The surface that the binder covered on its target, an S-protein homolog from Linum, combined an exposed β-strand with neighbouring loops. It offered backbone groups for hydrogen bonding, a patch of aliphatic and aromatic side chains, and a few charged residues. The binder was a nanobody (VHH), numbered here sequentially along its chain rather than by an antibody convention. All the structures and outcomes described were computed from models of the interface, and none was measured.

Target sequence: MAAVHKNLLPAVVLATALIVMAHPSTQKTIQITNKLSSKILIVHCGCQHVDLGGRTVEIDANYEWSFVPDTFGWSVFRCNLTVEDKRLSLVTFDKAKYHKELNFNYWVVYDDGVYGTDSIGIGERFIGGWK

Starting nanobody: QVQLQESGGGLVQAGGSLRLSCTTSGLANLRYTLSWFRQAPGEEREFVGAIRGSNGRIDYADSVKGRFTISRDNAKNTFYLQMNSLKTEDTAVYYCAALVIYTSGSITLPAYWGQGTQVTVSS

Predicted complex (target, then binder):
């Protein structure tokens, strides 16, 4: 304890503290939750700069990602949702609409389609159905 | 750790050319996109162009298409911005950035930034 404290740790802590004070503060997390009654959800999201890849999402599990909207030129994230043969295309983030419309961080997939909300299970708004 | 270091900035006359370099380290076995951004005084940071690490796809901002070229030397871990037909409005600090994709658990997209290199285009 005492030997480690003497020289390197204080300098590292000071540098770390300065970096922490510059920490990005506007990180956004977007989550898609599978609330289907009996099926696996396949989610594939991306944007101009990034393909996040496809994932299977088990019942009650989440697909989520985090990014900083204002620092990297993000414009639109799109997600393709698949349940067996049924599909739904969803815009989960659009910077042009970010401050003007409902800005859902949470998207919930039920048997009839996808809902957006600020609190899962409360105030969920129907967004679109399967095609 | 992911580290990025730009070089090649300087003073150049309008109509001239500069080549910026970005040396990268710590990206082995990661999924990422390498990008150039620029920031003029009093303005927001502006996208210039990017190359995807996985397939080499290159995208440019409309303001630089036809004048700027992105290229990459994987053996040297170096990412380039060739700037031709420079204009005074290209004056800015140019940043190299890596957008890394971590897919263990929740997907996170941290960006790592170089310190920037000044490009000044005089008339």
């Amino acid at each position: 304890m005492a030997a480690v404290h003497k020289n390197l740790l204080p300098a590292v802590v000071l540098a770390t503290a300065l970096i922490v004070m510059a920490h990005p503060s506007t990180q956004k997390t977007i989550q898609i939750t599978n609330k289907l009654s009996s099926k696996i959800l396949i989610v594939h999201c991306g944007c101009q700069h990034v393909d996040l890849g496809g994932r299977t999402v088990e019942i009650d599990a989440n697909y989520e990602w985090s990014f900083v909207p204002d620092t990297f030129g993000w414009s639109v994230f799109r997600c393709n949702l698949t349940v067996e043969d049924k599909r739904l295309s969803l815009v989960t983030f659009d910077k042009a609409k970010y401050h003007k419309e409902l800005n859902f961080n949470y998207w919930v997939v039920y048997d009839d389609g996808v809902y957006g909300t600020d609190s899962i299970g409360i105030g969920e708004r129907f967004i679109g159905g399967w095609k | 750790q992911v580290q990025l270091q730009e070089s090649g900035g300087g003073l150049v006359q309008a109509g001239g050319s500069l080549r910026l370099s970005c040396t990268t380290s710590g990206l082995a076995n990661l999924r990422y996109t390498l990008s150039w951004f620029r920031q003029a005084p009093g303005e927001e940071r502006e996208f210039v162009g990017a190359i995807r690490g996985s397939n080499g796809r290159i995208d440019y901002a409309d303001s630089v298409k036809g004048r700027f070229t992105i290229s990459r030397d994987n053996a040297k871990n170096t990412f380039y911005l060739q700037m031709n037909s420079l204009k005074t409005e290209d004056t800015a600090v140019y940043y190299c950035a890596a957008l890394v994709i971590y897919t263990s658990g929740s997907i996170t997209l941290p960006a790592y930034w170089g310190q920037g290199t000044q490009v000044t285009v005089s008339s």

In the starting model, the nanobody's third binding loop, CDR3, paired with the target strand at E64 and S66 through the backbones of I107 and L109. Nanobody L99 and I101 lay against the target's loops, while framework residues F37 and W113 met target F72 and framework F47 met target H49. Each mutant was made from, and compared with, the best design at that point, called the parent.

The first mutant combined R31→L in CDR1 with L99→P in CDR3 and was a poorer predicted binder. In the parent, R31 only grazed target D51 and L52, whereas L99 rested against V50, F72 and W74. The mutant could not be placed reliably on the target, so its contacts were unknown. Proline lacks an amide hydrogen and restricts the backbone, and it may have distorted the base of CDR3.

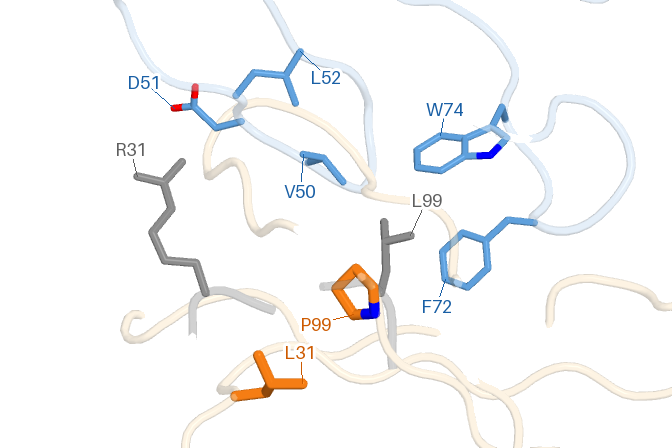
L99→P and R31→L overlaid on the parent's pose near target V50, D51, L52, F72 and W74, with old side chains gray, new ones orange and target residues blue. The close-ups each come from a single predicted structure, whose polar contacts are dashed; the text counts only contacts that most of the models share.

With I107→Y and L109→T, the nanobody came out far behind in the prediction. Besides pairing with the strand, I107 had packed against target L52, R55, Y63 and W65, and L109 against L52, W74 and F77. No dependable pose emerged for the mutant. Tyrosine may have been too bulky for the first site, and threonine too short and polar for the second.

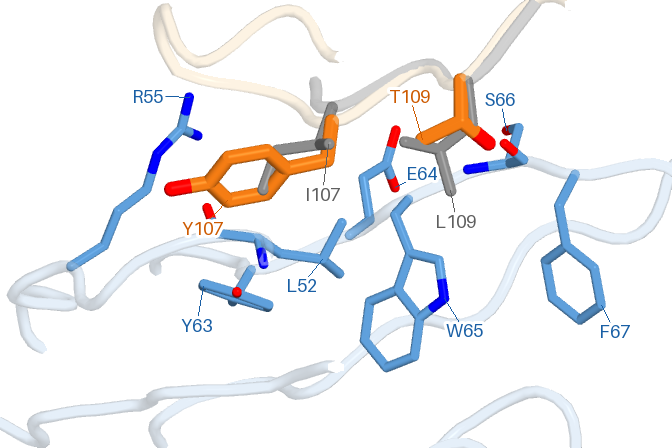
I107→Y and L109→T overlaid on the parent's pose, with target L52, R55 and Y63 through F67.

A mutant carrying D59→N, T103→Y and L109→H was a much poorer predicted binder. D59 had made only glancing contact with target Q48, and T103 had hydrogen-bonded through its backbone to target R55. The new binding geometry was uncertain, but a plausible cause was the polar imidazole at 109, where leucine had sat among hydrophobic side chains.

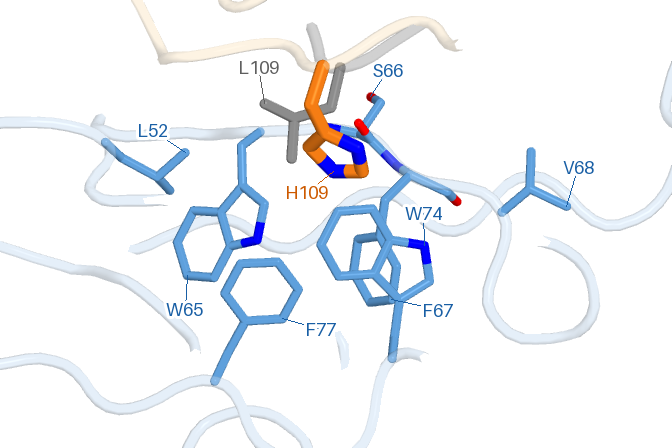
L109→H overlaid on the parent's pose, among target L52, W65, S66, F67, W74 and F77.

The substitutions S104→D, I107→Q and L109→S also left the design far behind in the prediction. Aspartate might have attracted target R55, which S104 had just brushed, but there was no trustworthy model in which to check. Making both 107 and 109 polar probably removed much of the hydrophobic cover over target L52 and its aromatic neighbours.

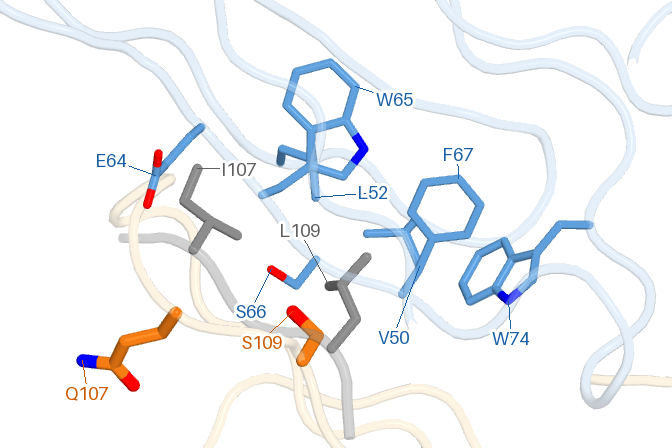
L109→S and I107→Q overlaid on the parent's pose, with target V50, L52, E64 through F67 and W74.

Pairing R52→L in CDR2 with S106→R gave a poorer predicted binder. Nanobody R52 had donated a hydrogen bond to the backbone of target Q48, and S106 had bonded to and lain against target E64. A leucine side chain could not supply the first bond, and arginine, despite a charge complementary to E64, may have been too long to replace serine. Neither idea could be confirmed, because the pose was unresolved.

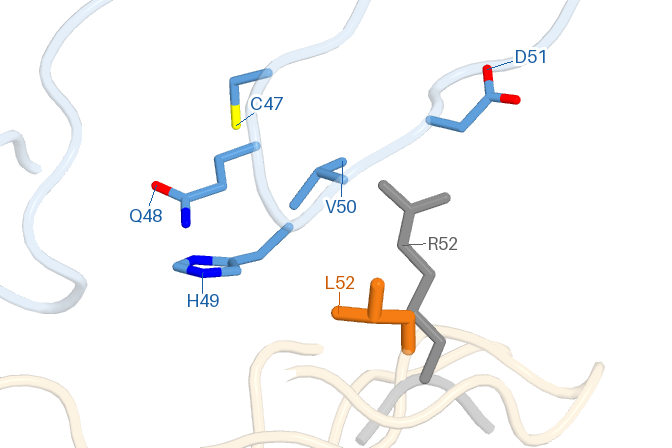
R52→L beside the target segment from C47 to D51.

The mutant with R31→M and A97→V came out about level in the prediction, and the parent was retained. M31 remained at the fringe, near target D51. Valine turned the marginal contact of A97 with target F72 into real packing, and nanobody F37 reached target G73. However, nanobody W113 lost F72, and both G105 and I107 lost their contacts with target R55, so gains and losses seem to have cancelled.

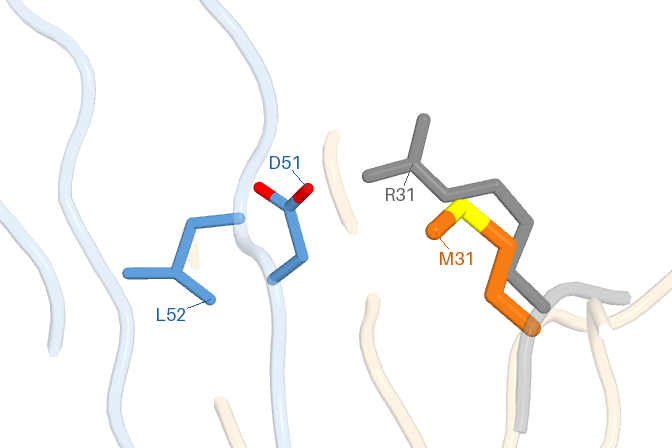
R31→M beside target D51 and L52.

Introducing R52→K and T103→D produced a better predicted binder, which became the parent. Lysine gave up the hydrogen bond to target Q48 and lay against H49 instead. At 103, a backbone hydrogen bond to target R55 was replaced by a salt bridge, although nanobody I107 no longer packed against that arginine. Charge pairing was an attractive explanation, but the two substitutions were not tested apart.

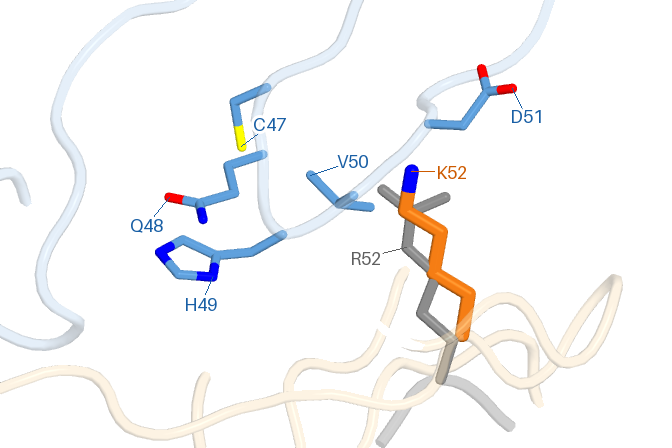
R52→K beside target C47, Q48, H49, V50 and D51.

Against this new parent, S106→A with L109→Y fell far behind in the prediction. Alanine removed the hydroxyl next to target E64, and tyrosine put a large ring with a polar tip where leucine had fitted against target L52, F67 and W74. With no reliable pose to inspect, lost hydrogen bonding and crowding both remained possible causes.

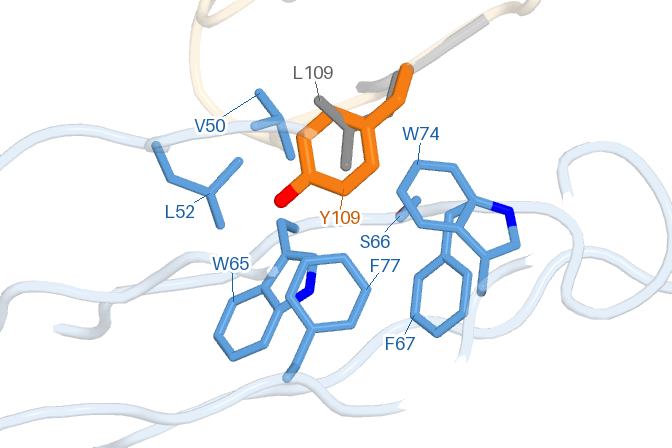
L109→Y overlaid on the parent's pose, among target V50, L52, F67, W74 and F77.

The combination of S106→N, I107→F and L109→W was likewise a much poorer predicted binder. It altered the partner of target E64 and enlarged both side chains that flanked target L52, and the complex could not be modelled with confidence. Since both rings were hydrophobic, the result suggested that this stretch of CDR3 needed a particular size and shape as well as nonpolar character.

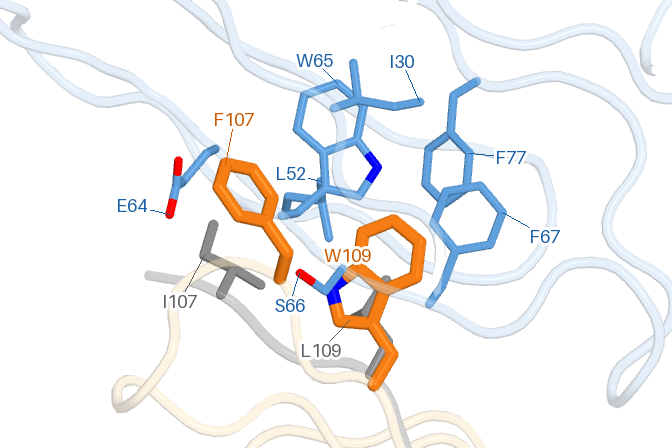
L109→W and I107→F overlaid on the parent's pose, with target I30, L52, E64 through F67 and F77.

A mutant bearing T33→V, T108→V and P110→E came out ahead in the prediction, and all three substitutions were carried forward. T33 had touched target H49 and hydrogen-bonded to its backbone, whereas the similarly shaped but nonpolar valine packed against target V50. Position 108 only skimmed target S66 before and after, and 110 had no persistent contact in either form. The gain could have come from the hydrophobic contact at 33, or indirectly from a strand-favouring valine at 108 and a less constrained backbone at 110.

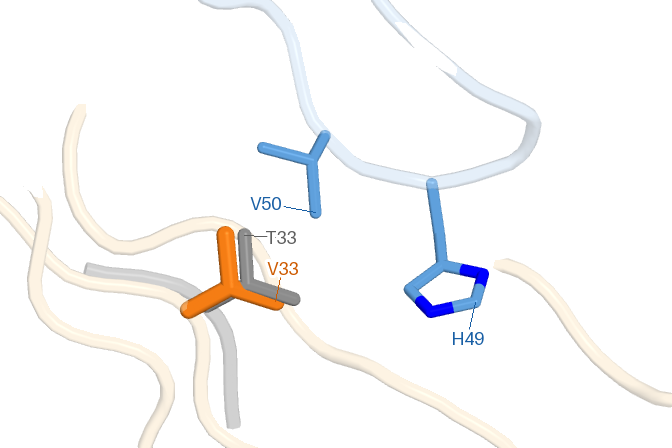
T33→V beside target H49 and V50.

Together, D103→W and S106→N made a much poorer predicted binder. Asparagine preserved both the hydrogen bond and the packing with target E64. Tryptophan, by contrast, forfeited the salt bridge to target R55 and found no lasting partner. Hydrogen bonds from nanobody G105 to R55, and from R31 to the backbone of target L52, both present in the parent, also disappeared. The pattern pointed to position 103 as the likelier source of the loss.

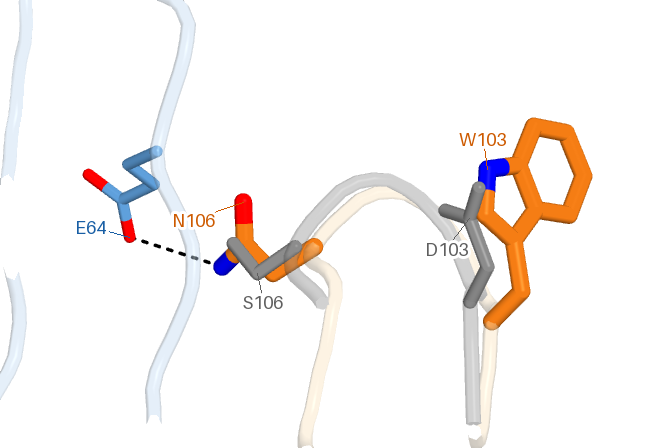
S106→N and D103→W with target E64, the parent overlaid on the mutant's pose.

The prediction put the mutant with S35→N and V108→P far behind its parent. The original residues had only slight contact with the target, S35 with F72 and V108 with S66, and the mutant had no well-defined pose, so contacts did not explain the result. Position 108 did lie between the two strand-pairing residues, where proline may have bent the backbone out of alignment.

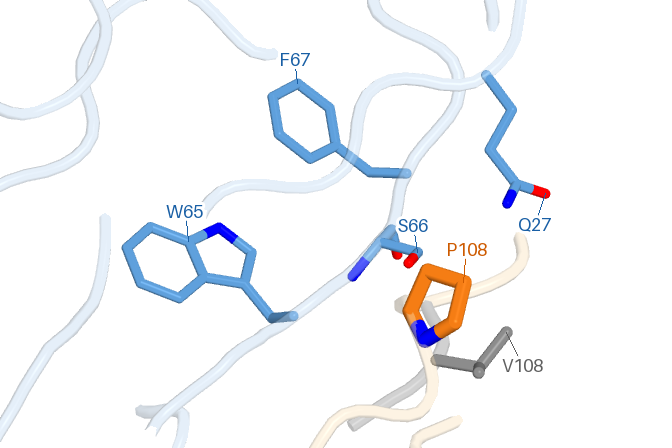
V108→P overlaid on the parent's pose, near target Q27, W65, S66 and F67.

With R31→A and L109→M, the nanobody was a poorer predicted binder. Alanine lost the hydrogen bonds that R31 now made to the backbone of target D51 and L52. Methionine kept the pairing with target S66 and the packing against L52, F67 and F77, and also reached V50 and W74. The pose shifted, bringing nanobody S35 onto target F72 and breaking the bond between G105 and target R55. The flexible methionine appeared to be accommodated, but its wider reach did not make up for the other changes.

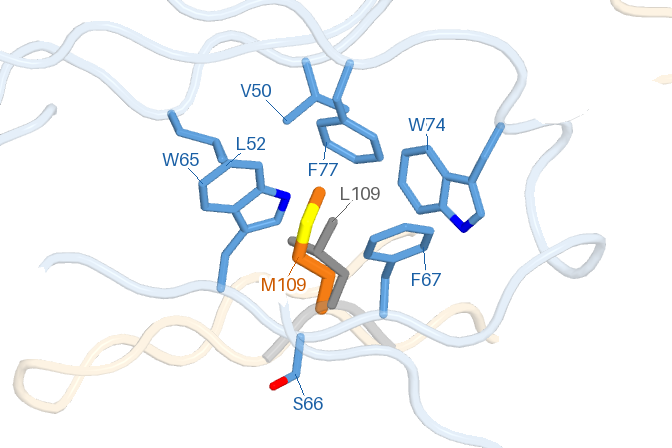
L109→M among target V50, L52, S66, F67, W74 and F77, the parent overlaid on the mutant's pose.

The pair G53→S and L99→A came out ahead in the prediction and was adopted into the parent. Position 53 made no stable target contact as either residue. Alanine at 99 lost target V50 but kept F72 and W74, while nanobody S35 gained packing against F72 and A111 against W74. The smaller side chain may have let these rings settle closer to the nanobody, although an effect of serine on the shape of CDR2 could not be excluded.

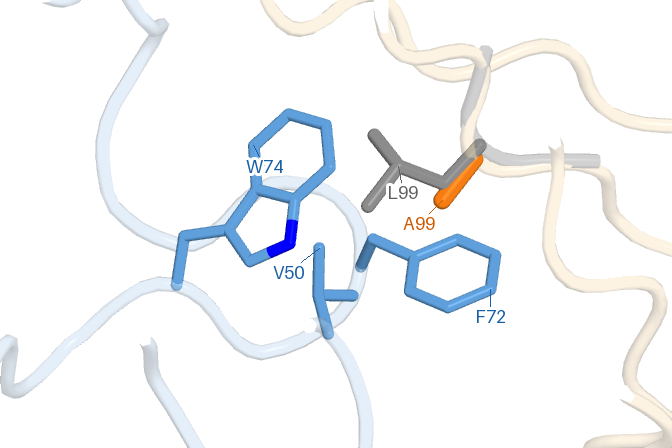
L99→A beside target V50, F72 and W74.

Combining D103→E with the reversion E110→P gave a much poorer predicted binder. Glutamate at 103 still formed the salt bridge to target R55, and proline lost only a faint contact with target W74, so the contacts did not account for so large a drop. The longer acid may have fitted less well, or proline may have constrained CDR3, which would agree with the earlier gain in the mutant that removed it.

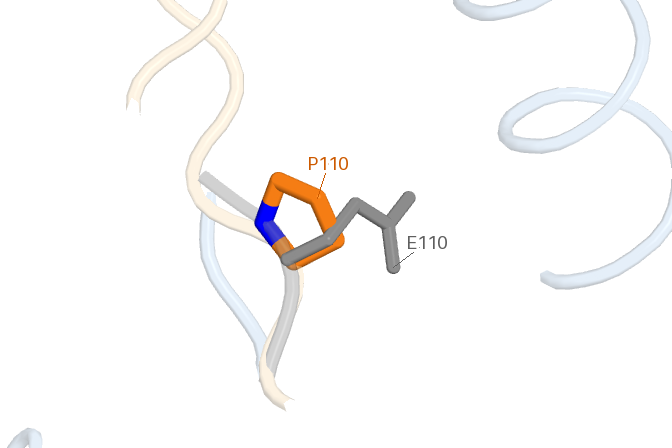
E110→P with the parent overlaid on the mutant's pose and no target residue near enough to be drawn.

The mutant with S106→Y and L109→F came out far behind in the prediction. Tyrosine still lay against target E64 but no longer hydrogen-bonded to it. Phenylalanine kept the strand pairing and all of leucine's packing partners, and added target V50 and W65. As with methionine, broader contact at 109 did not bring a better result, perhaps because the ring crowded the site or because the bond lost at 106 mattered more.

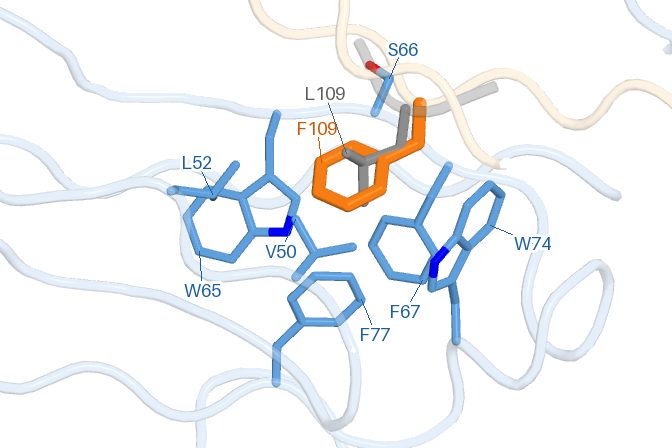
L109→F among target V50, L52, W65, S66, F67, W74 and F77.

The best design was therefore the parent carrying T33→V, R52→K, G53→S, L99→A, T103→D, T108→V and P110→E. It was a far better predicted binder than the starting nanobody, and its interface was modelled with moderate confidence.

Final nanobody: QVQLQESGGGLVQAGGSLRLSCTTSGLANLRYVLSWFRQAPGEEREFVGAIKSSNGRIDYADSVKGRFTISRDNAKNTFYLQMNSLKTEDTAVYYCAAAVIYDSGSIVLEAYWGQGTQVTVSS

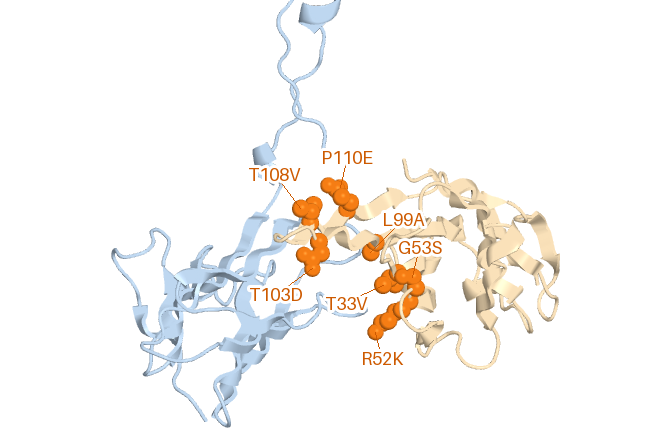
The whole final complex, with the target pale blue, the nanobody pale orange and the side chains that differ from the start as orange spheres.

On this target, the predictions favoured a CDR3 that paired its backbone with E64 and S66 and placed medium-sized aliphatic side chains, I107 and L109, against target L52 and the surrounding aromatics. Beside these, they favoured a small hydrogen-bonding serine at 106 for target E64 and an aspartate at 103 for target R55. Over the target's loops, the preferred design used R31 to bond to the backbone of D51 and L52, V33 and I101 to cover V50, and F47 to meet H49. Target F72 and W74 were received by small side chains, including alanines at 99 and 111, with framework F37 and W113 also against F72.

Because substitutions always came in groups, each of these preferences remained an inference. The changes to avoid, as far as the predictions showed, were polar or aromatic residues at 107 and 109, aromatic residues at 103, replacement of the serine at 106, and proline at 99, 108 or 110.